Client: Which surface of the target does this minibinder cover?

Consultant: It covers one continuous stretch of a peptidoglycan binding-like domain-containing protein from Streptomyces, running from the end of a helix through loops and strands. Basic side chains lie there beside an aromatic patch.

Client: Here is the target sequence: MSVKRALVALAACTALGLTALSTSPASASISQGYIFGTGTITDDWGDEGPLWAGGKYQISNAVGLWQYVLWAEGAREQNGTAYDYADIDCDFGANTTYATKKLQARWGLEADGVVGSKTFSIADNHLRGSTGKVYYFGKARAVTFVRSSGGAYRFENPEAGVGSNLWETAIYDPFATCFVPGG

And here is the 71-residue starting binder: QSEEQDEKLDEIAEIIKRGSDSKKDVKKVSDLLKKLRKSGMSQDQIVDQLFKRLGGNDESLARLAKLYYAQ

The predicted pose of the binder on its target:
Amino acid sequence: MSVKRALVALAACTALGLTALSTSPASASISQGYIFGTGTITDDWGDEGPLWAGGKYQISNAVGLWQYVLWAEGAREQNGTAYDYADIDCDFGANTTYATKKLQARWGLEADGVVGSKTFSIADNHLRGSTGKVYYFGKARAVTFVRSSGGAYRFENPEAGVGSNLWETAIYDPFATCFVPGG
Amino acid sequence: QSEEQDEKLDEIAEIIKRGSDSKKDVKKVSDLLKKLRKSGMSQDQIVDQLFKRLGGNDESLARLAKLYYAQ
């Protein structure tokens, strides 16, 4: 009787059957096409991103929302000044990369210039709101977002300006038009 | 946890709740916020403590966002 050999074989099969490669779903917010949250406001962005220079979503309204966060935080630009309102252009360029790295360092994160779930999960701790309007409380200023009843995050069109009430959905799709003036 | 910090937070919340935008009240809020920061409270702590006192009311939260930075 080879009971000892059977036990070893069973143990080896059991160890191989519990791989951590089981399917984790893709980020729900990217699969939905926009920055999204429906639960507790301060946890809304936990599965957002990634956004970075040269990435798939480098030019997108999702980048525009992140640039509003950089502006609210007064994150330092390459020239040593705080991130400007004019830098909100939906393009994750060199200045946005630099400011992102500075903000990540301020938050104690790896300063890699990649806005992934860890960076978004710290950012959403600064959100306060109720139905509809959500305020991001940054170091330099508050920024108003809208969370629709379906959970979509929106920001004011930066070309129209703060107070315009012209809202853009924070869409990831790189073929979506950034901040289309007049429609 | 300081009773003096709580009194200042309560006073700021009262000004926000009654809806005043007067220059006198804006200045009072600014002075109280400076004292809270000097006492060792971080921005995150101050905003969180004020948010709790305001009860998530949309109008009060909008006023907090406006007045907090009106320095």
């Amino acid at each position: 009787m080879s009971v000892k050999r059977a036990l070893v074989a069973l143990a080896a099969c059991t160890a191989l059957g519990l791989t951590a490669l089981s399917t984790s779903p893709a980020s729900a917010s990217i699969s939905q096409g926009y920055i999204f949250g429906t639960g507790t406001i301060t946890d809304d962005w936990g599965d957002e991103g990634p956004l970075w220079a040269g990435g798939k979503y480098q030019i997108s309204n999702a980048v525009g929302l992140w640039q509003y966060v950089l502006w609210a935080e007064g994150a330092r630009e390459q020239n040593g000044t705080a991130y400007d309102y004019a830098d909100i252009d939906c393009d994750f360029g060199a200045n946005t990369t630099y400011a992102t790295k500075k903000l990540q360092a301020r938050w104690g994160l790896e300063a890699d210039g990649v806005v992934g779930s860890k960076t978004f999960s710290i950012a959403d701790n600064h959100l306060r709101g109720s139905t509809g309007k959500v305020y991001y409380f940054g170091k330099a200023r508050a920024v108003t977002f809208v969370r629709s009843s379906g959970g979509a995050y929106r920001f004011e069109n930066p070309e129209a300006g703060v107070g315009s009430n012209l809202w853009e959905t924070a869409i990831y799709d790189p073929f979506a038009t950034c901040f289309v003036p007049g429609g | 946890q300081s009773e003096e910090q709580d009194e200042k937070l309560d006073e700021i919340a009262e000004i926000i709740k009654r809806g005043s935008d007067s220059k006198k009240d804006v200045k009072k809020v600014s002075d109280l916020l400076k004292k809270l920061r000097k006492s060792g409270m971080s921005q995150d702590q101050i905003v969180d403590q004020l948010f709790k006192r305001l009860g998530g009311n949309d109008e009060s939260l909008a006023r907090l966002a406006k007045l907090y930075y009106a320095q």

How do they meet?

Consultant: All structures and binding effects here are computed predictions, not laboratory measurements. From binder helix 3, Gln43 hydrogen-bonds to the backbone of target Gly138, Asp44 bonds to His126, and Val47 rests on Phe137. Binder Asp48 forms a salt bridge with target Arg128, which Phe51 also leans against.

From binder helix 4, Asp58 bonds to target Ser130, Leu61 meets Gly129 and Tyr135, and Leu64, Ala65 and Tyr69 gather around Phe137. Tyr69 also covers target Ala140 through Ala142 and bonds to the Gly138 backbone. Each step modifies the incumbent, the best binder so far.

Client: What does Arg37 to Lys do?

Consultant: It is predicted to bind better and becomes the incumbent. Both side chains are positive, and neither reaches the target consistently from helix 2, so the contacts leave the gain unexplained.

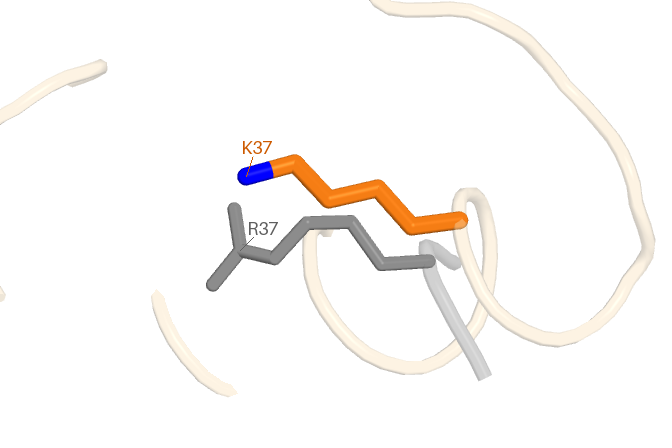
Binder Arg37 to Lys, old side chain gray and new orange; target residues, blue in close-ups, are too distant to appear here. In every panel, a dashed line is a polar contact in that particular model; a bond that most other predictions lack is treated as absent in the text.

Client: And Gln43 to Pro with Asp44 to Asn?

Consultant: The modelled interface deteriorates sharply. In the incumbent, Gln43 bonds to the backbone of both target Phe137 and Gly138, which proline cannot do. Asn44 gives up the bond to target His126 and only grazes Asn125 and Arg128. Either substitution could contribute.

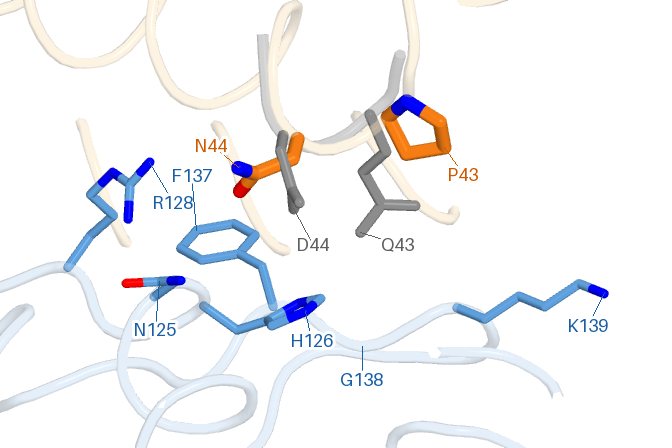
Gln43 to Pro and Asp44 to Asn, with target His126, Arg128, Phe137 and Gly138.

Client: What about Asp44 to Asn alone?

Consultant: It is inferior by the score. The neutral amide still bonds to target His126, suggesting that aspartate's negative charge matters near this basic surface. Helix 4 also shifts: Ala62 gains contact with target Tyr135, Ala65 loses it, and Leu61 leaves Phe137.

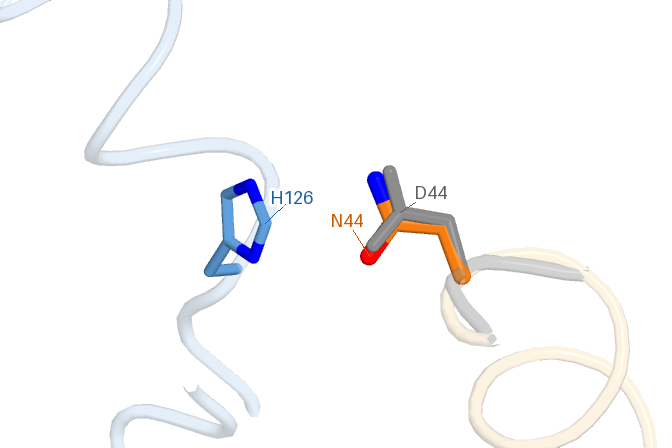
Asp44 to Asn beside target His126.

Client: How does Gln43 to Pro fare with Asp48 to Ala?

Consultant: The pair is predicted to bind far worse. Gln43's bonds vanish, and the small, neutral alanine cannot form a salt bridge with target Arg128. Binder Asp44 loses its hydrogen bond too, and helix 4 covers less of the aromatic patch.

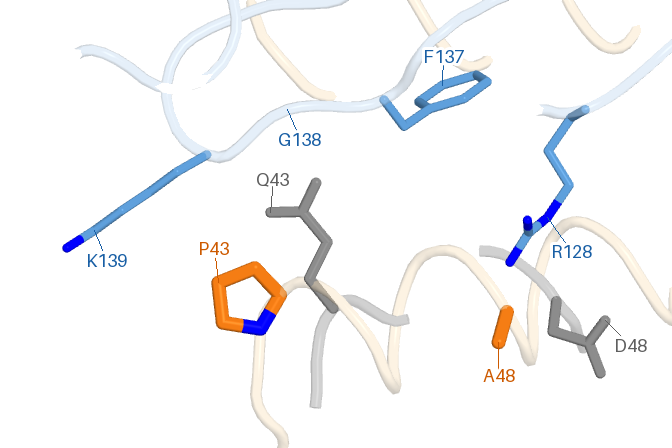
Gln43 to Pro and Asp48 to Ala, with target Arg128, Phe137 and Gly138.

Client: What follows from Val29 to Ile, Asp44 to Asn and Asn57 to His?

Consultant: The modelled interface deteriorates. Binder positions 29, in helix 2, and 57, in a loop, make no lasting contact either way. Asn44 merely brushes target His126 and Arg128, making it the likeliest cause given its result alone.

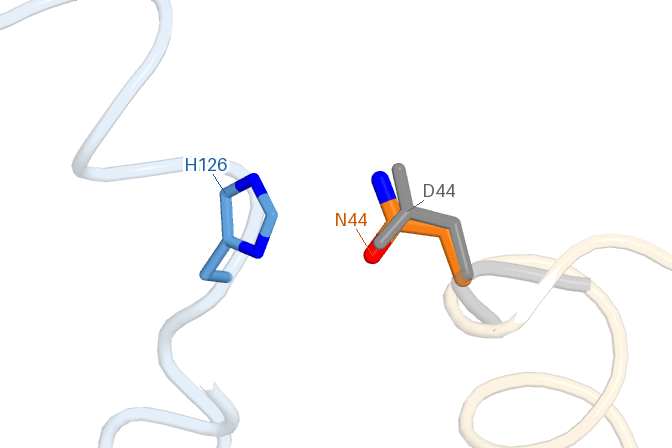
Asp44 to Asn near target His126, with the old binder laid onto the new pose.

Client: And Gln43 to Pro by itself?

Consultant: That is far inferior by the score. The bonds to the backbone of target Phe137 and Gly138 disappear, and binder Ala65 leaves target Tyr135. Proline may also disturb helix 3. This substitution could account for much of the loss in both earlier pairs.

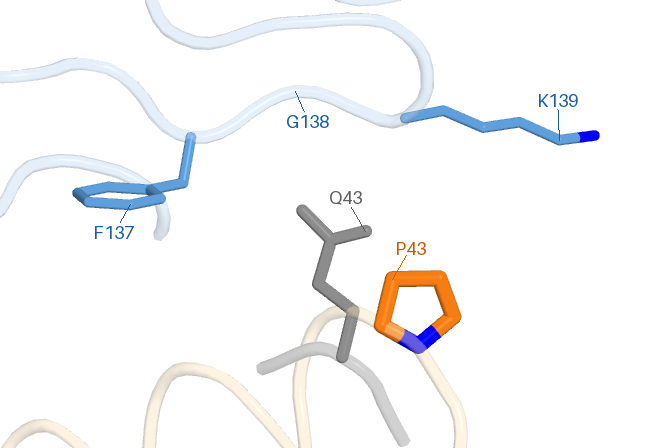
Gln43 to Pro facing target Phe137, Gly138 and Lys139.

Client: What about Gln43 to Glu, Ala62 to Ile and Ala65 to Met?

Consultant: This variant is predicted to bind far worse, and its placement is too uncertain to read contacts from. Glutamate lacks glutamine's hydrogen-bond donor, while larger helix 4 side chains may crowd target Tyr135 and Phe137, where the alanines sit. Neither explanation is isolated.

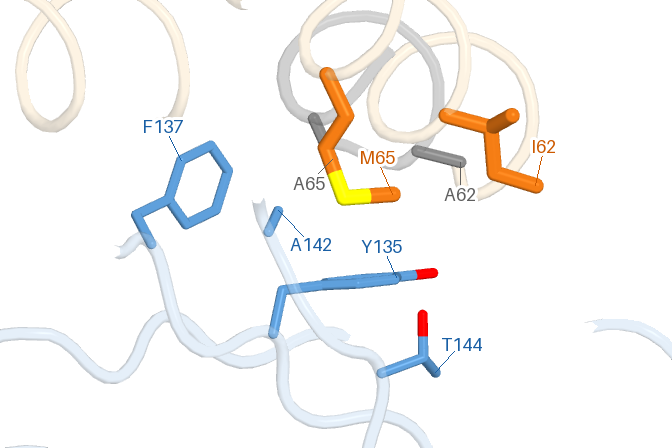
Ala62 to Ile and Ala65 to Met, with target Tyr135, Phe137, Ala142 and Thr144.

Client: How do Asp48 to Val, Phe51 to Tyr and Asp58 to Glu fare?

Consultant: The modelled interface deteriorates greatly. Valine forfeits the salt bridge to target Arg128. The longer Glu58 loses aspartate's bonds to target Ser130 and Thr131, hardly reaching Lys133. Tyr51 stays against Arg128 and adds a bond to the Gly129 backbone, apparently too little to compensate.

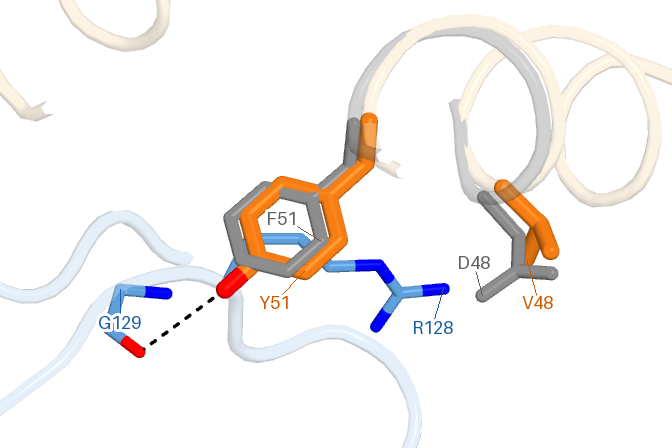
Asp48 to Val and Phe51 to Tyr beside target Arg128 and Gly129.

Client: And Asp44 to Asn, Asp48 to Thr and Phe51 to Tyr?

Consultant: They are predicted to bind much worse. Asn44 and Thr48 both hydrogen-bond to target Arg128, and Tyr51 to the Gly129 backbone, but the His126 bond and the salt bridge are gone. Neutral hydrogen bonds seem a poor replacement for charge pairing here.

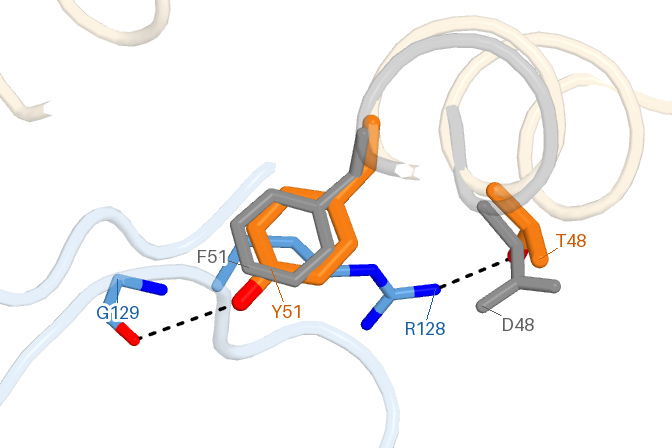
Asp48 to Thr and Phe51 to Tyr beside target Arg128 and Gly129.

Client: What does Gln1 to Met do?

Consultant: By the score, it is far inferior. Neither residue engages the target from the binder's terminal loop. Binder Leu61 loses contact with target Arg128, but that hardly explains so large an effect.

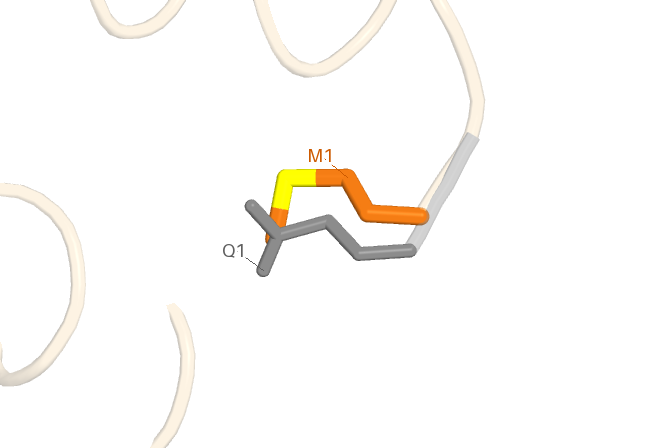
Gln1 to Met, with no target residue close enough to draw.

Client: And Ala62 to Pro?

Consultant: Predicted binding is about the same, so the incumbent stays. Early in helix 4, proline's ring settles against target Tyr135, which alanine only skims. Binder Asp58 gains contact with target Gly129 and a bond to the Ser130 backbone. Extra contacts need not bring a net gain.

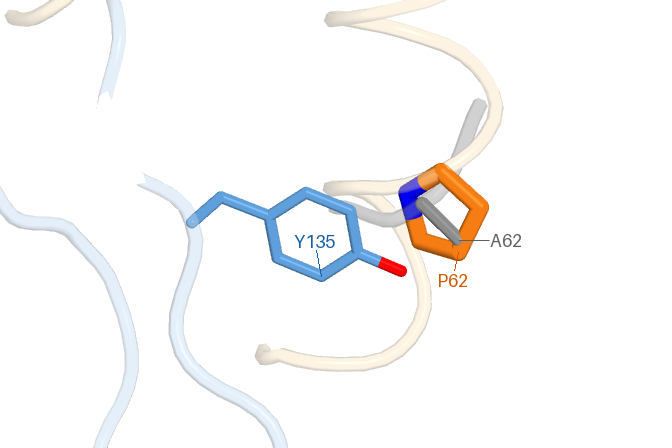
Ala62 to Pro beside target Tyr135.

Client: What about Glu3 to Ala, Val29 to Ile and Ala62 to Pro together?

Consultant: The modelled interface improves, and all three join Lys37 in the incumbent. Pro62 and Asp58 make the contacts just described, while binder Phe51 leaves target Arg128 and Ala65 leaves Tyr135. Since proline alone is neutral, the substitutions in helices 1 and 2 presumably contribute, singly or in combination, though neither position holds a target contact.

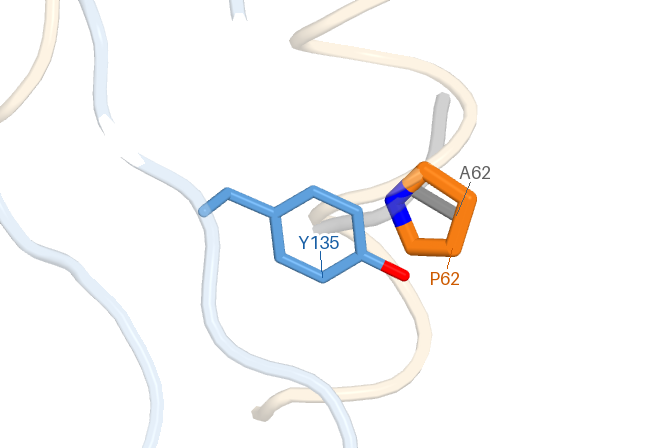
Ala62 to Pro in the triple substitution, with target Tyr135.

Client: How does Asp44 to Asn fare on this incumbent?

Consultant: It is predicted to bind far worse. Asp44 now forms a salt bridge with target Arg128 as well as bonding to His126, and asparagine keeps only the latter. That may explain the heavier penalty here. Binder Asp58 also loses its recent gains.

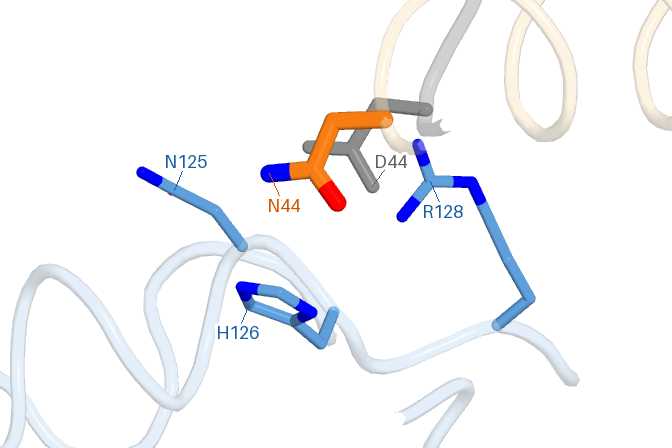
Asp44 to Asn with target Asn125, His126 and Arg128.

Client: And Gln43 to Pro with Tyr68 to Leu?

Consultant: The result is far inferior by the score. Pro43 lies against target Lys139 in place of glutamine's hydrogen bonds, and binder Leu64 slips off target Phe137. Position 68 in helix 4 has no stable contact either way, so proline is the likelier cause.

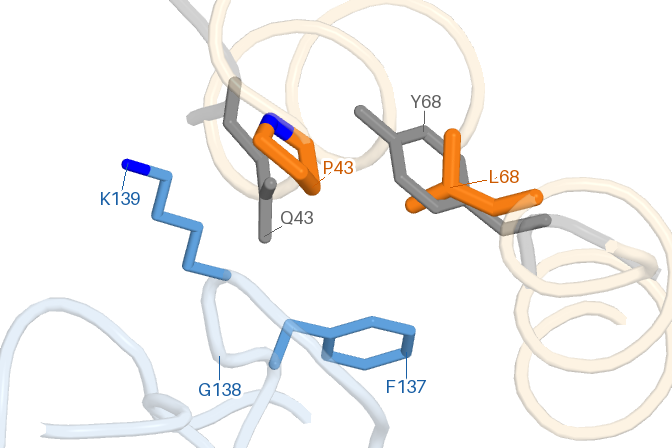
Gln43 to Pro and Tyr68 to Leu, with target Phe137, Gly138 and Lys139.

Client: What comes of Asp44 to Glu with Leu61 to Asp?

Consultant: The modelled interface deteriorates severely, leaving no reliable placement. Leu61 normally nestles among target Arg128, Tyr135 and Phe137, and burying a charge against those rings is probably costly. Glu44 keeps its charge but may be too long for aspartate's contacts. Their effects cannot be separated.

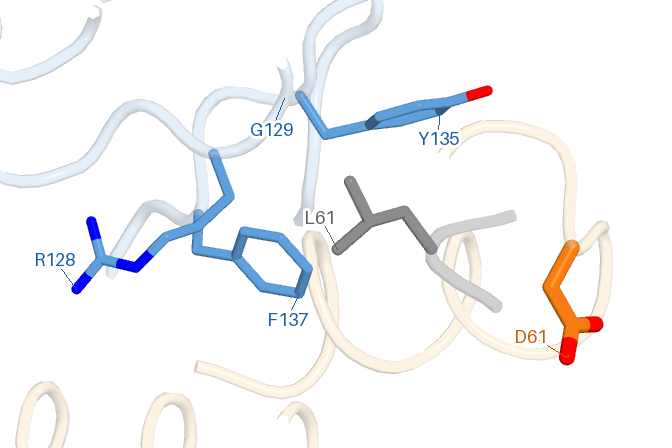
Leu61 to Asp laid onto the earlier pose, with target Arg128, Tyr135 and Phe137.

Client: And Asp48 to Gln with Leu64 to Phe?

Consultant: This pair is predicted to bind much worse, and the complex has no trustworthy arrangement. Glutamine removes a charge that pairs with target Arg128, and phenylalanine may be too bulky where leucine meets target Phe137. Either could be responsible.

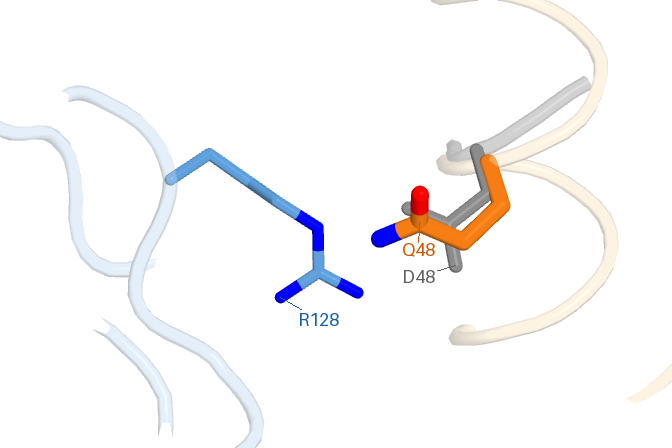
Asp48 to Gln laid onto the earlier pose, beside target Arg128.

Client: What does Asp6 to Asn do?

Consultant: It is level with the incumbent by the score and is not kept. Neither residue has a persistent target contact from helix 1, which may be why this charge is dispensable.

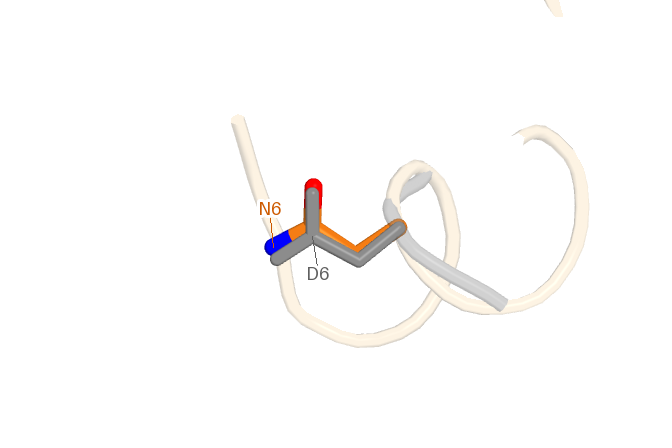
Asp6 to Asn, with no target residue near enough to show.

Client: And Ser42 to Thr with Phe51 to Trp?

Consultant: The pair is superior by the score, and both are kept. Trp51 restores the packing against target Arg128 that Phe51 lacks in the incumbent, and a broad indole ring generally suits arginine's flat, positive group. Loop residue 42 has no regular target contact before or after, though an indirect contribution remains possible.

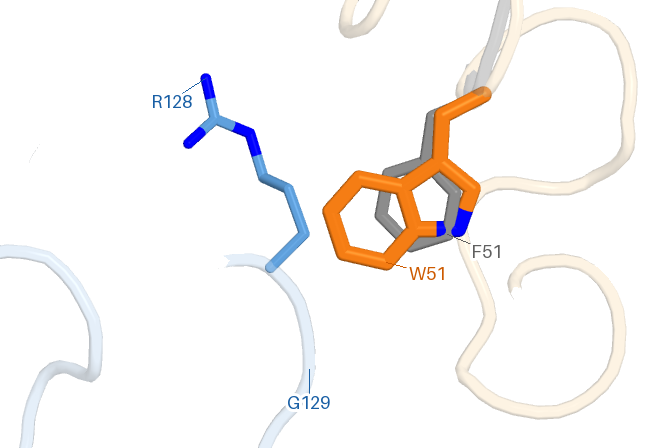
Phe51 to Trp beside target Arg128 and Gly129.

Client: Which design is best overall?

Consultant: That one, which is predicted to bind far better than the start. It carries Ala3, Ile29, Lys37, Thr42, Trp51 and Pro62: QSAEQDEKLDEIAEIIKRGSDSKKDVKKISDLLKKLKKSGMTQDQIVDQLWKRLGGNDESLPRLAKLYYAQ

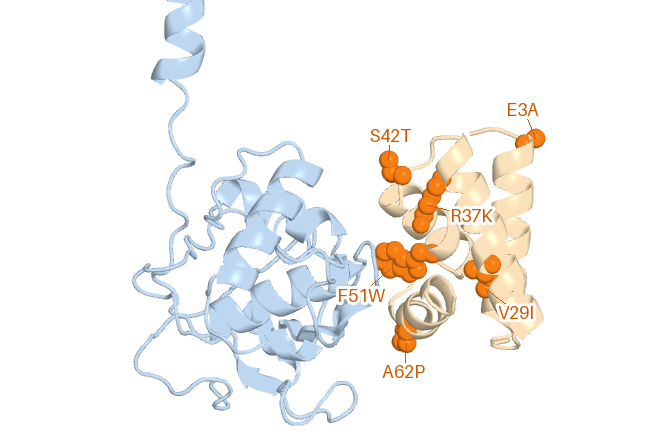
The final complex, target pale blue and binder pale orange, with side chains that differ from the start as orange spheres.

Client: So what does this target want from a binder?

Consultant: On helix 3, the predictions favor Gln43 as a donor to the target backbone, negative Asp44 and Asp48 around target Arg128, and probably a large aromatic at 51. On helix 4, they favor the short Asp58 beside target Ser130. Binder Val47, Leu61, Pro62, Leu64, Ala65 and Tyr69 supply a largely nonpolar cover for target Tyr135 and Phe137, though Val47 and Tyr69 are never varied.

The clearest things to avoid are proline at 43, neutralizing 44 and, for unclear reasons, methionine at 1. Combined substitutions also argue, less firmly, against neutralizing 48, placing a charge at 61, or adding bulk at 64 and 65.